Scientist: The target is an IrrE N-terminal-like domain-containing protein from Xanthomonadales.

Target sequence: MLTLSHLAFDDVATLLARYDLRLQRVDDGEPIPGSYWGDTEAGLIGSTVYARGDTPLHSLLHEAAHLIVLPPERRAQVHTDATDSIEEEDAVCVLQCLLGDAIPGASRERIFEDMDSWGYSFRLGSARAYVEQDAESSWQWLAERGLVRLPERVLAA

Starting minibinder: MSIEEKIKELLKKYGVTELEPIGGNEYPTYKAFTKDVQVNVRMDEKGNAKVTIADYKEDKIVKVKLEA

Here is the predicted structure of the unmutated complex.
């Protein structure tokens, strides 16, 4: 499980800053503000992602992706839970993996593995299979928002 | 009521009667996929259940924590 403590904080914060988001580190052992499930999971309040050294990167990127796909005017209302939309949640599960490629010491492949170990569930049995073989509507949804370039298999469908 | 009974009662509302285990996880995790819902149940270290339901009929995500 790759966590924030395994990475340079500034590298992760720089990625979030590209999307006008702030990364706030939470001291070890302290509750994470805006965390829906609690424990080590990242939190959301406004445009700020809260994470501890033991927060998994997949959790941090999942919450960051929720803010990235939101219109900026909706971010001010976010506390803990960004959406209850199935379409948005499915798209976020794609984007969080792709964001892994932008962080030194991480990759989308590592995020796939860590999501599976964490307990994400996908119809095809893995995060990799979801992103690479399923997720057509999620890829289209993200591309319409200028966040991704469509893979060949989605273009050919 | 046991955590298993609480899970069963919640999922009955969504027409889900069987869960499949997901291997390789730190804590027990279960899934169900039907035409109407997708369900994930992740147990924590205290035996509580974190339940996520994608309800396709209502077009929304439902998140419920069930205490052991």
């Amino acid at each position: 499980m790759l966590t924030l403590s395994h990475l340079a904080f500034d590298d992760v914060a720089t990625l979030l800053a590209r999307y006008d988001l702030r990364l706030q580190r939470v001291d070890d052992g302290e509750p994470i503000p805006g965390s829906y499930w609690g424990d080590t999971e990242a939190g959301l309040i406004g445009s700020t992602v809260y994470a501890r050294g033991d927060t998994p990167l997949h959790s941090l990127l999942h919450e960051a992706a929720h803010l990235i796909v939101l219109p900026p005017e909706r971010r001010a209302q976010v506390h803990t839970d960004a959406t209850d939309s199935i379409e948005e949640e499915d798209a976020v599960c794609v984007l969080q993996c792709l964001l892994g490629d932008a962080i030194p010491g991480a990759s989308r492949e590592r995020i796939f593995e860590d999501m599976d170990s964490w307990g994400y569930s996908f119809r095809l049995g893995s995060a990799r299979a979801y992103v690479e073989q399923d997720a057509e509507s999620s890829w289209q949804w993200l591309a319409e928002r200028g966040l991704v370039r469509l893979p060949e298999r989605v273009l050919a469908a | 009521m046991s955590i298993e009974e609480k899970i069963k009662e919640l999922l009955k509302k969504y027409g889900v009667t069987e869960l499949e285990p997901i291997g390789g996880n730190e804590y027990p995790t279960y899934k169900a996929f039907t035409k109407d819902v997708q369900v994930n149940v992740r147990m924590d270290e205290k035996g509580n259940a974190k339940v996520t339901i994608a309800d396709y009929k209502e077009d929304k995500i439902v998140k419920v924590k069930l205490e052991a």

Colleague: All structures and outcomes here are computed predictions, untested by experiment.

Scientist: Binder Lys50, on strand 3, lies against target Trp37 and forms salt bridges with Asp39 and Glu41. What does p.Lys50Gly do?

Colleague: Predicted affinity decreases, so the starting design remains the parent. Glycine only grazes Trp37, and a new hydrogen bond from binder Arg42 to the target's Trp118 backbone apparently cannot make up for the lost packing and charge pairing.

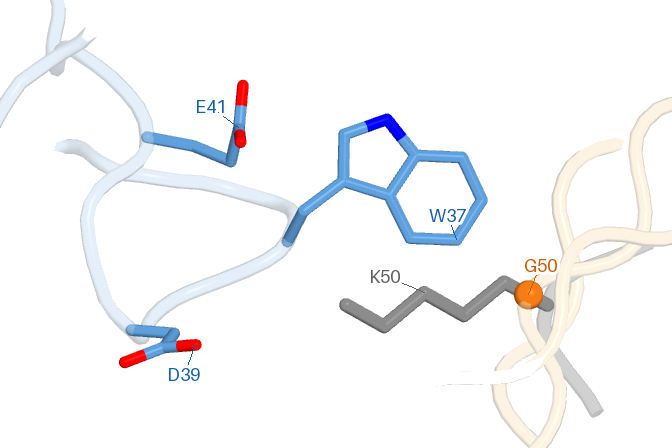
The p.Lys50Gly site, with the old residue gray, the new one orange, and target Trp37, Asp39 and Glu41 blue. Each close-up shows one of several predicted models, with close polar atoms joined by dashes; the text goes by what most predictions agree on, which may be fewer bonds.

Scientist: And p.Arg42Val + p.Lys63Arg? Arg42, on strand 2, pairs with target Glu41 and touches Trp118. Lys63, on strand 4, contacts target Tyr36 and Trp37.

Colleague: Predicted affinity decreases sharply, and the binder cannot be placed reliably. Losing Arg42 may be responsible, but this mutant cannot separate the two mutations.

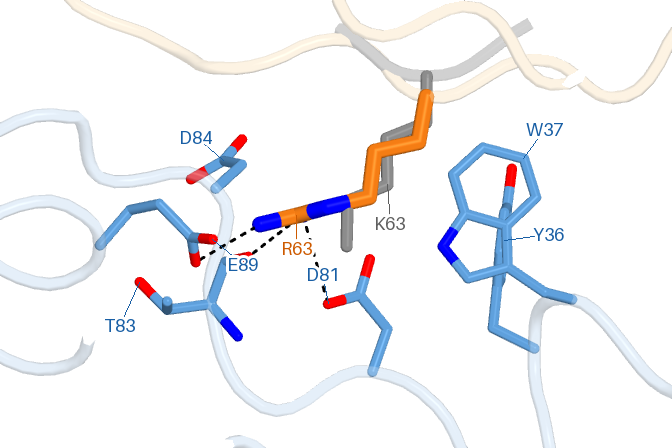
The p.Lys63Arg site with target Tyr36, Trp37, Asp81 and Glu89.

Scientist: What about p.Ile22Val, at a loop residue that just brushes target Gly119 and Ser121?

Colleague: It is predicted to be damaging. Valine makes no lasting contact, binder Asn25 loses its hydrogen bonds to the target backbone, and binder Lys31 leaves Ser121. Isoleucine's extra carbon may help position the loop.

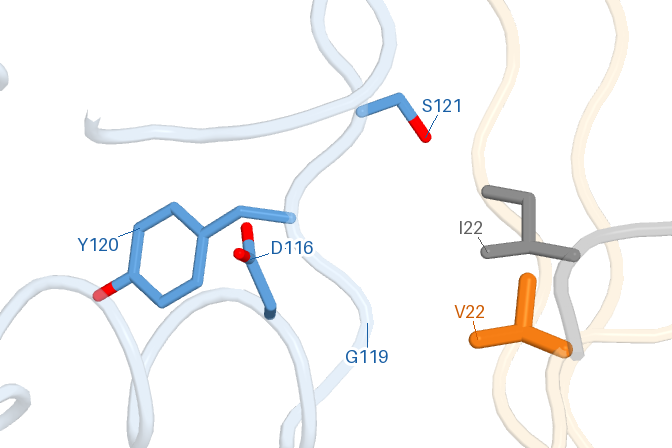
Mutation p.Ile22Val near target Asp116, Gly119, Tyr120 and Ser121.

Scientist: Binder Tyr56 rests on target Ile86 from a loop. How does p.Tyr56Ala fare?

Colleague: There is a large decrease in predicted affinity. Alanine hardly reaches Ile86, and binder Lys31 loses contact with target Ser121. The ring probably helps bury the hydrophobic Ile86.

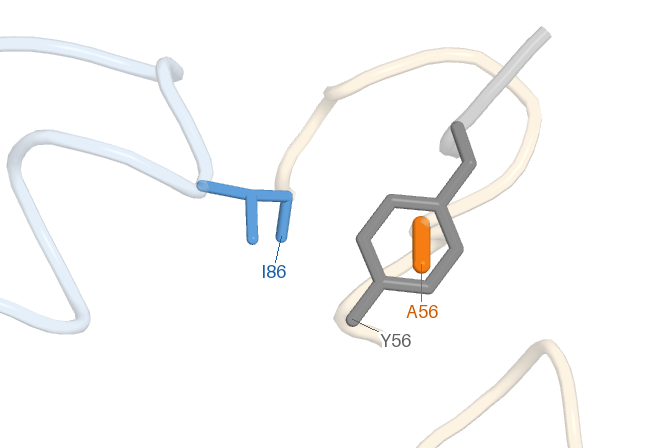
Mutation p.Tyr56Ala beside target Ile86.

Scientist: What happens with p.Glu26Ile? That loop glutamate only skims target Ser117.

Colleague: Predicted affinity increases, and this mutant becomes the parent. Ile26 forms a backbone-to-backbone hydrogen bond with Ser117. Replacing a charge with a nonpolar side chain may let the loop settle closer.

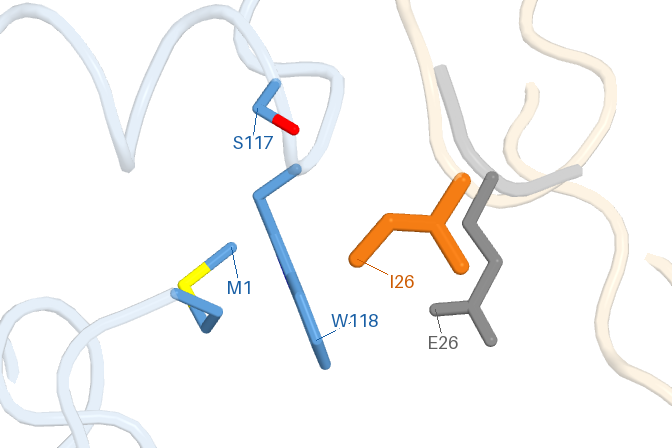
Mutation p.Glu26Ile with target Met1, Ser117 and Trp118.

Scientist: On strand 1, binder Lys31 leans on target Ser121. What of p.Lys31His?

Colleague: It is predicted to be advantageous and joins Ile26 in the parent. Histidine keeps the packing and adds a hydrogen bond to Ser121, plausibly because its compact polar ring suits a small polar partner.

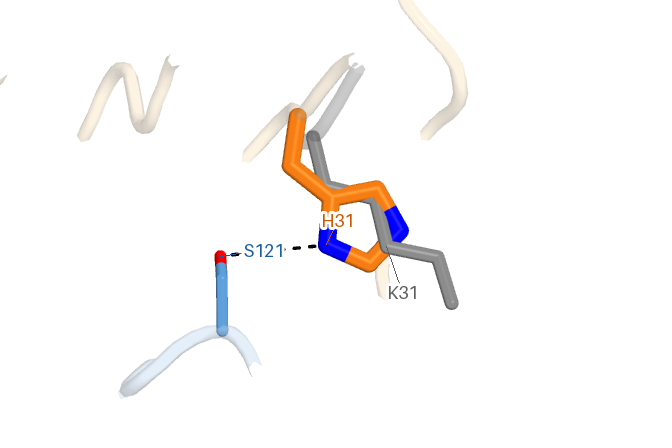
Mutation p.Lys31His beside target Ser121.

Scientist: Consider p.Arg42Tyr + p.Lys50Gln. Both original residues form salt bridges with target Glu41, and Lys50 also with Asp39.

Colleague: The pair is predicted to be severely damaging. No dependable binding arrangement emerges. Removing two positive charges from an acidic patch is a likely cause, though each mutation's share is unknown.

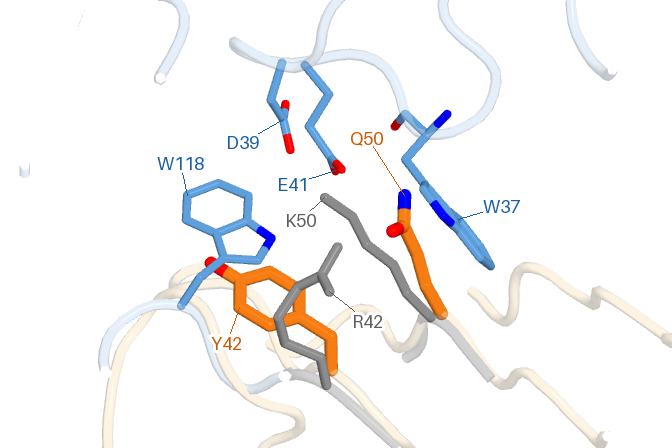
Mutant p.Arg42Tyr + p.Lys50Gln overlaid on the parent's pose, with target Trp37, Asp39, Glu41 and Trp118.

Scientist: And p.Lys50Trp + p.Tyr56Leu, changing that same lysine and the ring over target Ile86?

Colleague: Predicted affinity decreases greatly. Trp50 touches target Trp37 and Glu41 without salt bridges, Leu56 scarcely meets Ile86, and binder Gln38 loses its hydrogen bond to the target's Ser121 backbone. Both mutations could contribute.

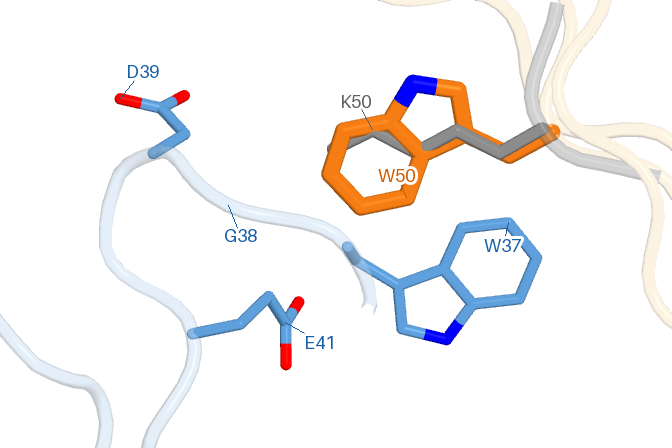
The p.Lys50Trp site with target Trp37, Asp39 and Glu41.

Scientist: Binder Asp59, on strand 4, grazes target Asp84 and Ile86. Does p.Asp59Ser matter?

Colleague: Predicted affinity is about the same, so the parent stays. Serine is equally peripheral. Salt bridges from binder Lys50 to target Asp39 and binder Lys63 to target Asp81 disappear, suggesting neither is indispensable.

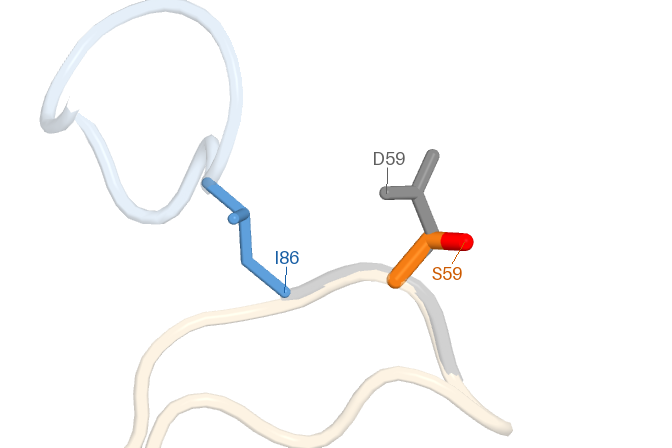
Mutation p.Asp59Ser near target Ile86.

Scientist: How about p.Asn25Thr + p.Tyr27Asn? In this loop, Asn25 hydrogen-bonds to the target's Asp116 backbone, while Tyr27 has no stable target contact.

Colleague: Together they increase predicted affinity, and both enter the parent. Thr25 sits against target Ser117, Asn27 remains unengaged, and binder Ile26 now reaches target Trp118. The loop may fit more snugly, but neither mutation can be credited alone.

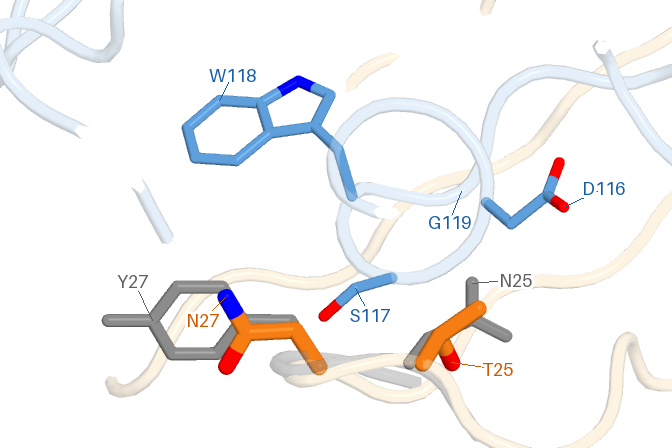
Mutant p.Asn25Thr + p.Tyr27Asn with target Asp116, Ser117, Trp118 and Gly119.

Scientist: Binder Ile61, on strand 4, pairs backbones with target Asp84 and contacts Asp84, Ile86 and Glu89. What does p.Ile61Leu do?

Colleague: It is predicted to be tolerated, but is not kept. Leucine retains all but the Ile86 contact, and the binder's Thr34 backbone gains a hydrogen bond to target Arg123. Backbone pairing may matter more here than side-chain branching.

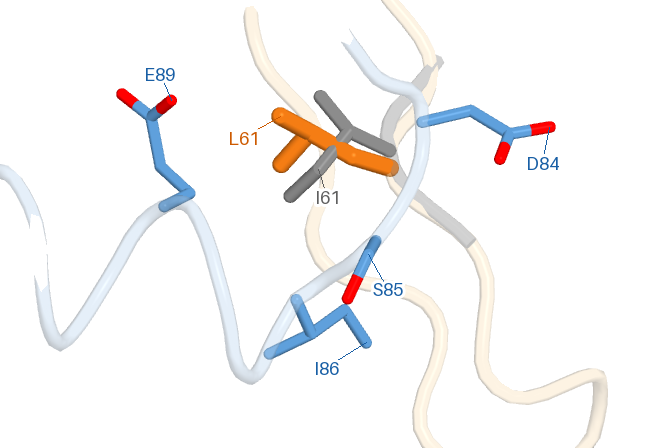
Mutation p.Ile61Leu with target Asp84, Ser85, Ile86 and Glu89.

Scientist: What about p.Lys63Arg alone? The lysine bridges to target Asp81, lies against Tyr36 and Trp37, and makes a backbone hydrogen bond with Tyr36.

Colleague: Predicted affinity holds level, and the parent stands. Arginine keeps the Tyr36 and Trp37 contacts, trades Asp81 for target Glu89, and bonds to the target's Thr83 backbone. This points to p.Arg42Val as the problem in the earlier pair, although the parent has since changed.

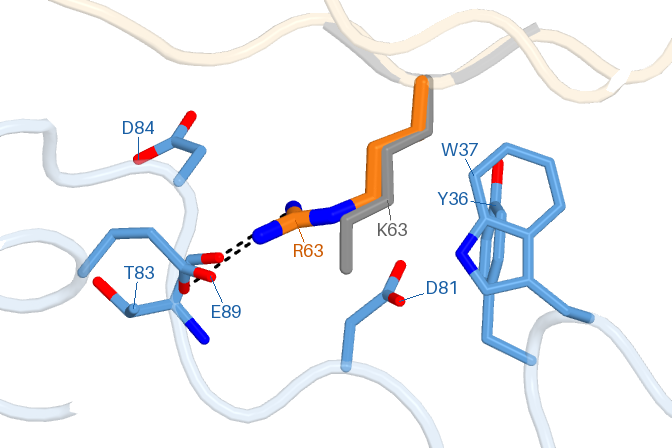
Mutation p.Lys63Arg with target Tyr36, Trp37, Asp81, Thr83 and Glu89.

Scientist: Next door, binder Val64 lightly touches target Tyr36 and Trp37. And p.Val64Asn?

Colleague: It is predicted to be neutral and is left behind. Asparagine makes the same faint contacts, so this side chain probably contributes little to the interface.

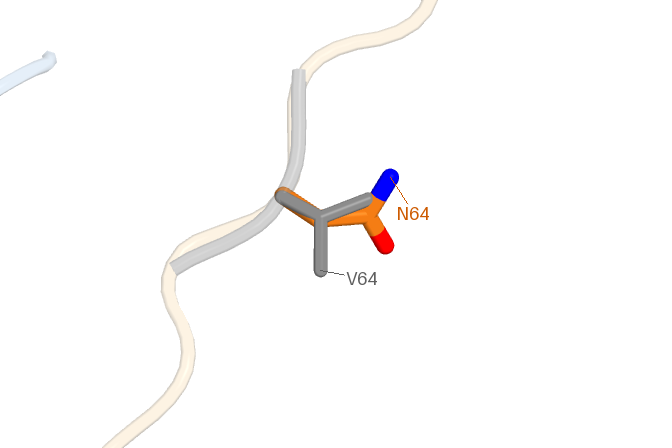
The p.Val64Asn site, with no target residue near enough to draw.

Scientist: Take p.Arg42Asn + p.Ala54Tyr. Arg42 engages target Glu41 and Trp118, and Ala54, on strand 3, meets target Ile86.

Colleague: Predicted affinity decreases steeply. The binder's placement is too uncertain to read contacts from. Lost charge, crowding of Ile86 by the bulky tyrosine, or both might be responsible.

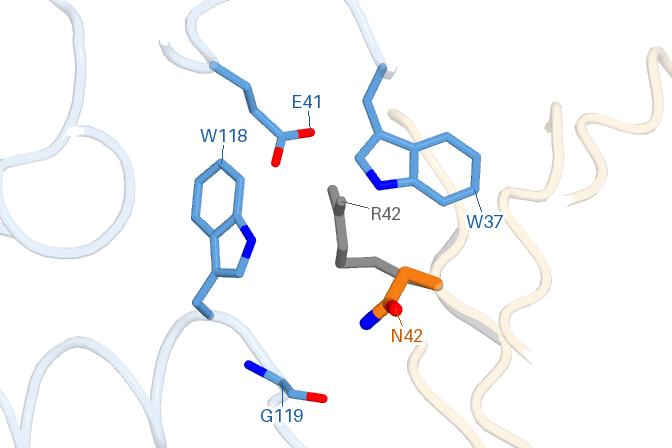
The p.Arg42Asn site overlaid on the parent's pose, with target Trp37, Glu41, Trp118 and Gly119.

Scientist: Binder Ile26 now touches target Ser117 and Trp118, besides making its backbone bond. How does p.Ile26Leu compare?

Colleague: There is little change in predicted affinity, so isoleucine stays. Leucine preserves the bond to Ser117 but rests on target Met1, which suggests that more than one packing arrangement serves.

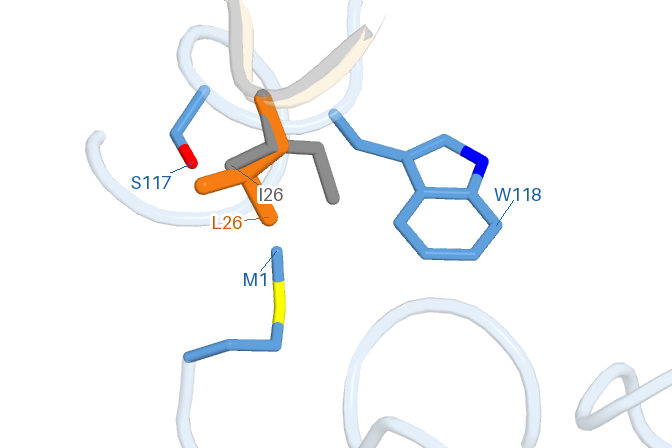
Mutation p.Ile26Leu with target Met1, Ser117 and Trp118.

Scientist: And p.Gly24His, where the loop brushes target Ser117?

Colleague: Histidine is predicted to be tolerated, without displacing the parent. Its contact is just as slight, so the added bulk probably stays outside the interface.

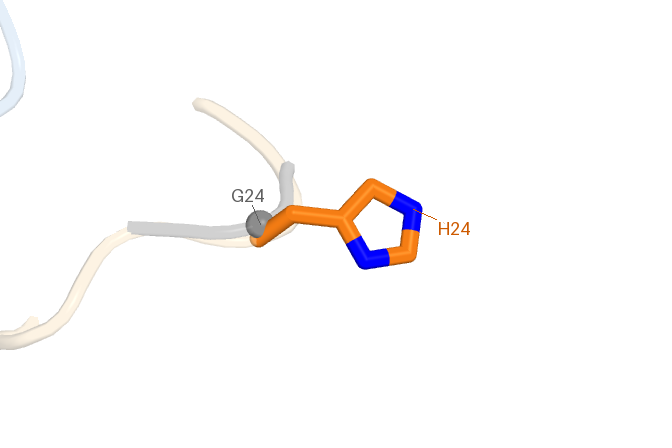
The p.Gly24His site, with no target residue within drawing range.

Scientist: Binder Lys60, on strand 4, lies against target Asp84. What follows from p.Lys60Arg?

Colleague: Predicted affinity is essentially unchanged, and lysine is retained. Arginine only skims target Asp84 and Ile86, and binder Lys65 loses its hydrogen bond to the target's Tyr36 backbone. Those contacts seem to count for little.

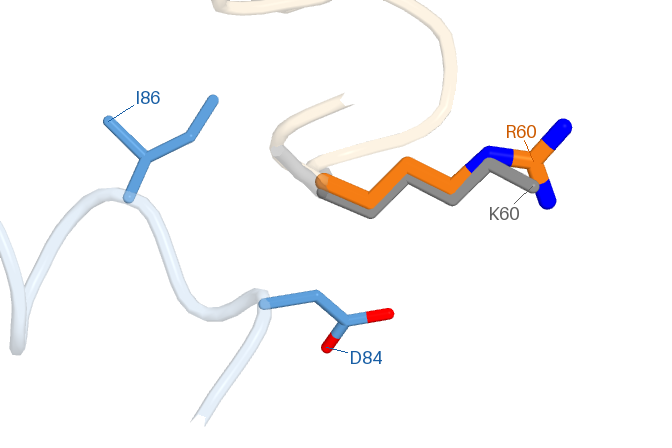
Mutation p.Lys60Arg near target Asp84 and Ile86.

Scientist: Back at the isoleucine against target Ser117 and Trp118, what about p.Ile26Met?

Colleague: It is predicted to be tolerated, leaving the parent as it is. Methionine contacts target Met1 and Ser117 and keeps the backbone bond. All three nonpolar residues share that bond, which may explain their similar outcomes.

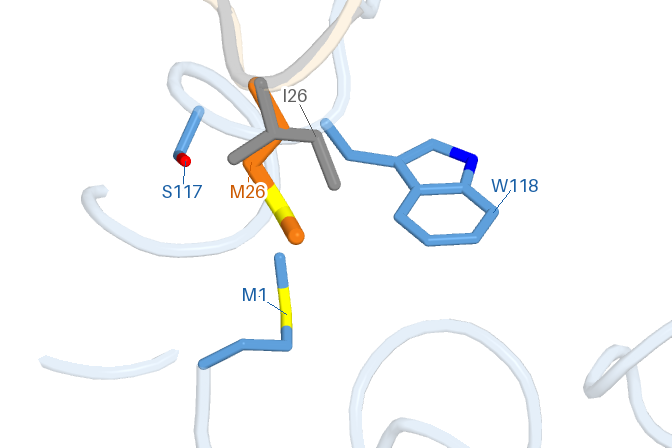
Mutation p.Ile26Met with target Met1, Ser117 and Trp118.

Scientist: What does p.Arg42Lys do, given arginine's salt bridge to target Glu41 and its contact with Trp118?

Colleague: Predicted affinity hardly moves, and arginine stays. Lysine lacks the salt bridge but touches target Trp118 and Gly119 and hydrogen-bonds to the Gly119 backbone. A long, positive side chain may matter more than that particular bridge.

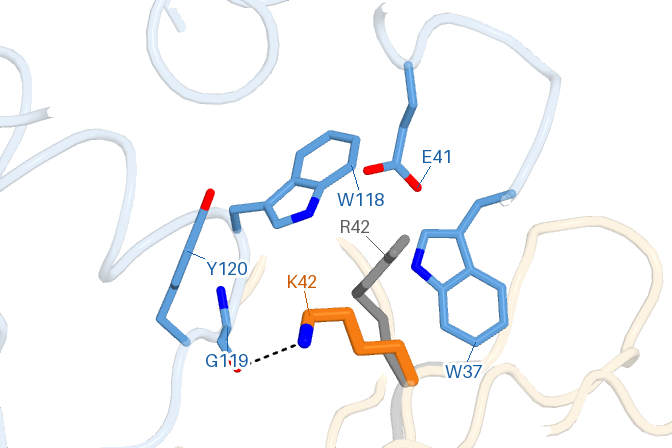
Mutation p.Arg42Lys with target Glu41, Trp118 and Gly119.

Scientist: Which design comes out best overall?

Colleague: The one carrying p.Asn25Thr + p.Glu26Ile + p.Tyr27Asn + p.Lys31His. Its predicted affinity is far above the starting design's, and its interface is modelled with confidence.

Final sequence: MSIEEKIKELLKKYGVTELEPIGGTINPTYHAFTKDVQVNVRMDEKGNAKVTIADYKEDKIVKVKLEA

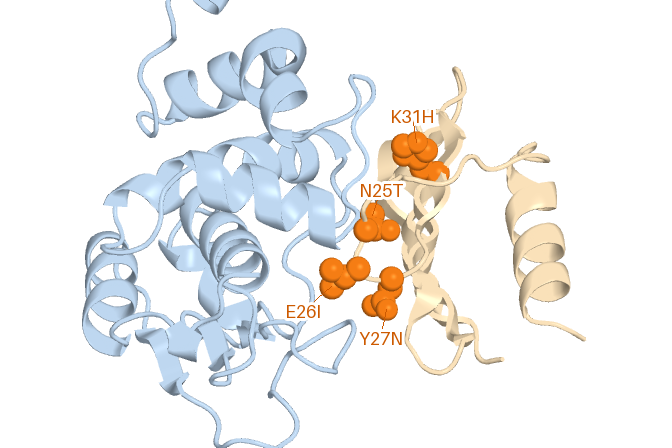
The final complex, with the target pale blue, the binder pale orange, and side chains that differ from the start as orange spheres.

Scientist: So what does this target want from a binder?

Colleague: The predictions favor a close fit along target residues 117 to 123, where the gains arise. That means a nonpolar residue at binder position 26, with its backbone bonded to Ser117, histidine at 31 for Ser121, and Thr25 with Asn27 as a pair. Binder Thr29, Phe33, Gln38 and Asn40 also line this stretch, though no mutant tests them.

Toward target Asp39 and Glu41, they favor long, positive side chains that can also lie against the nearby tryptophans: lysine at binder position 50, and arginine or lysine at 42. Binder Tyr56 is preferred over target Ile86. On strand 4, isoleucine or leucine serves at 61 and lysine or arginine at 63, while binder positions 24, 59, 60 and 64 each accept the substitution tried.

The predictions argue against shortening binder Ile22, shrinking Tyr56 or stripping away the Lys50 side chain. They also disfavor uncharged residues at 42 and possibly bulk at 54, though that evidence comes only from double mutants.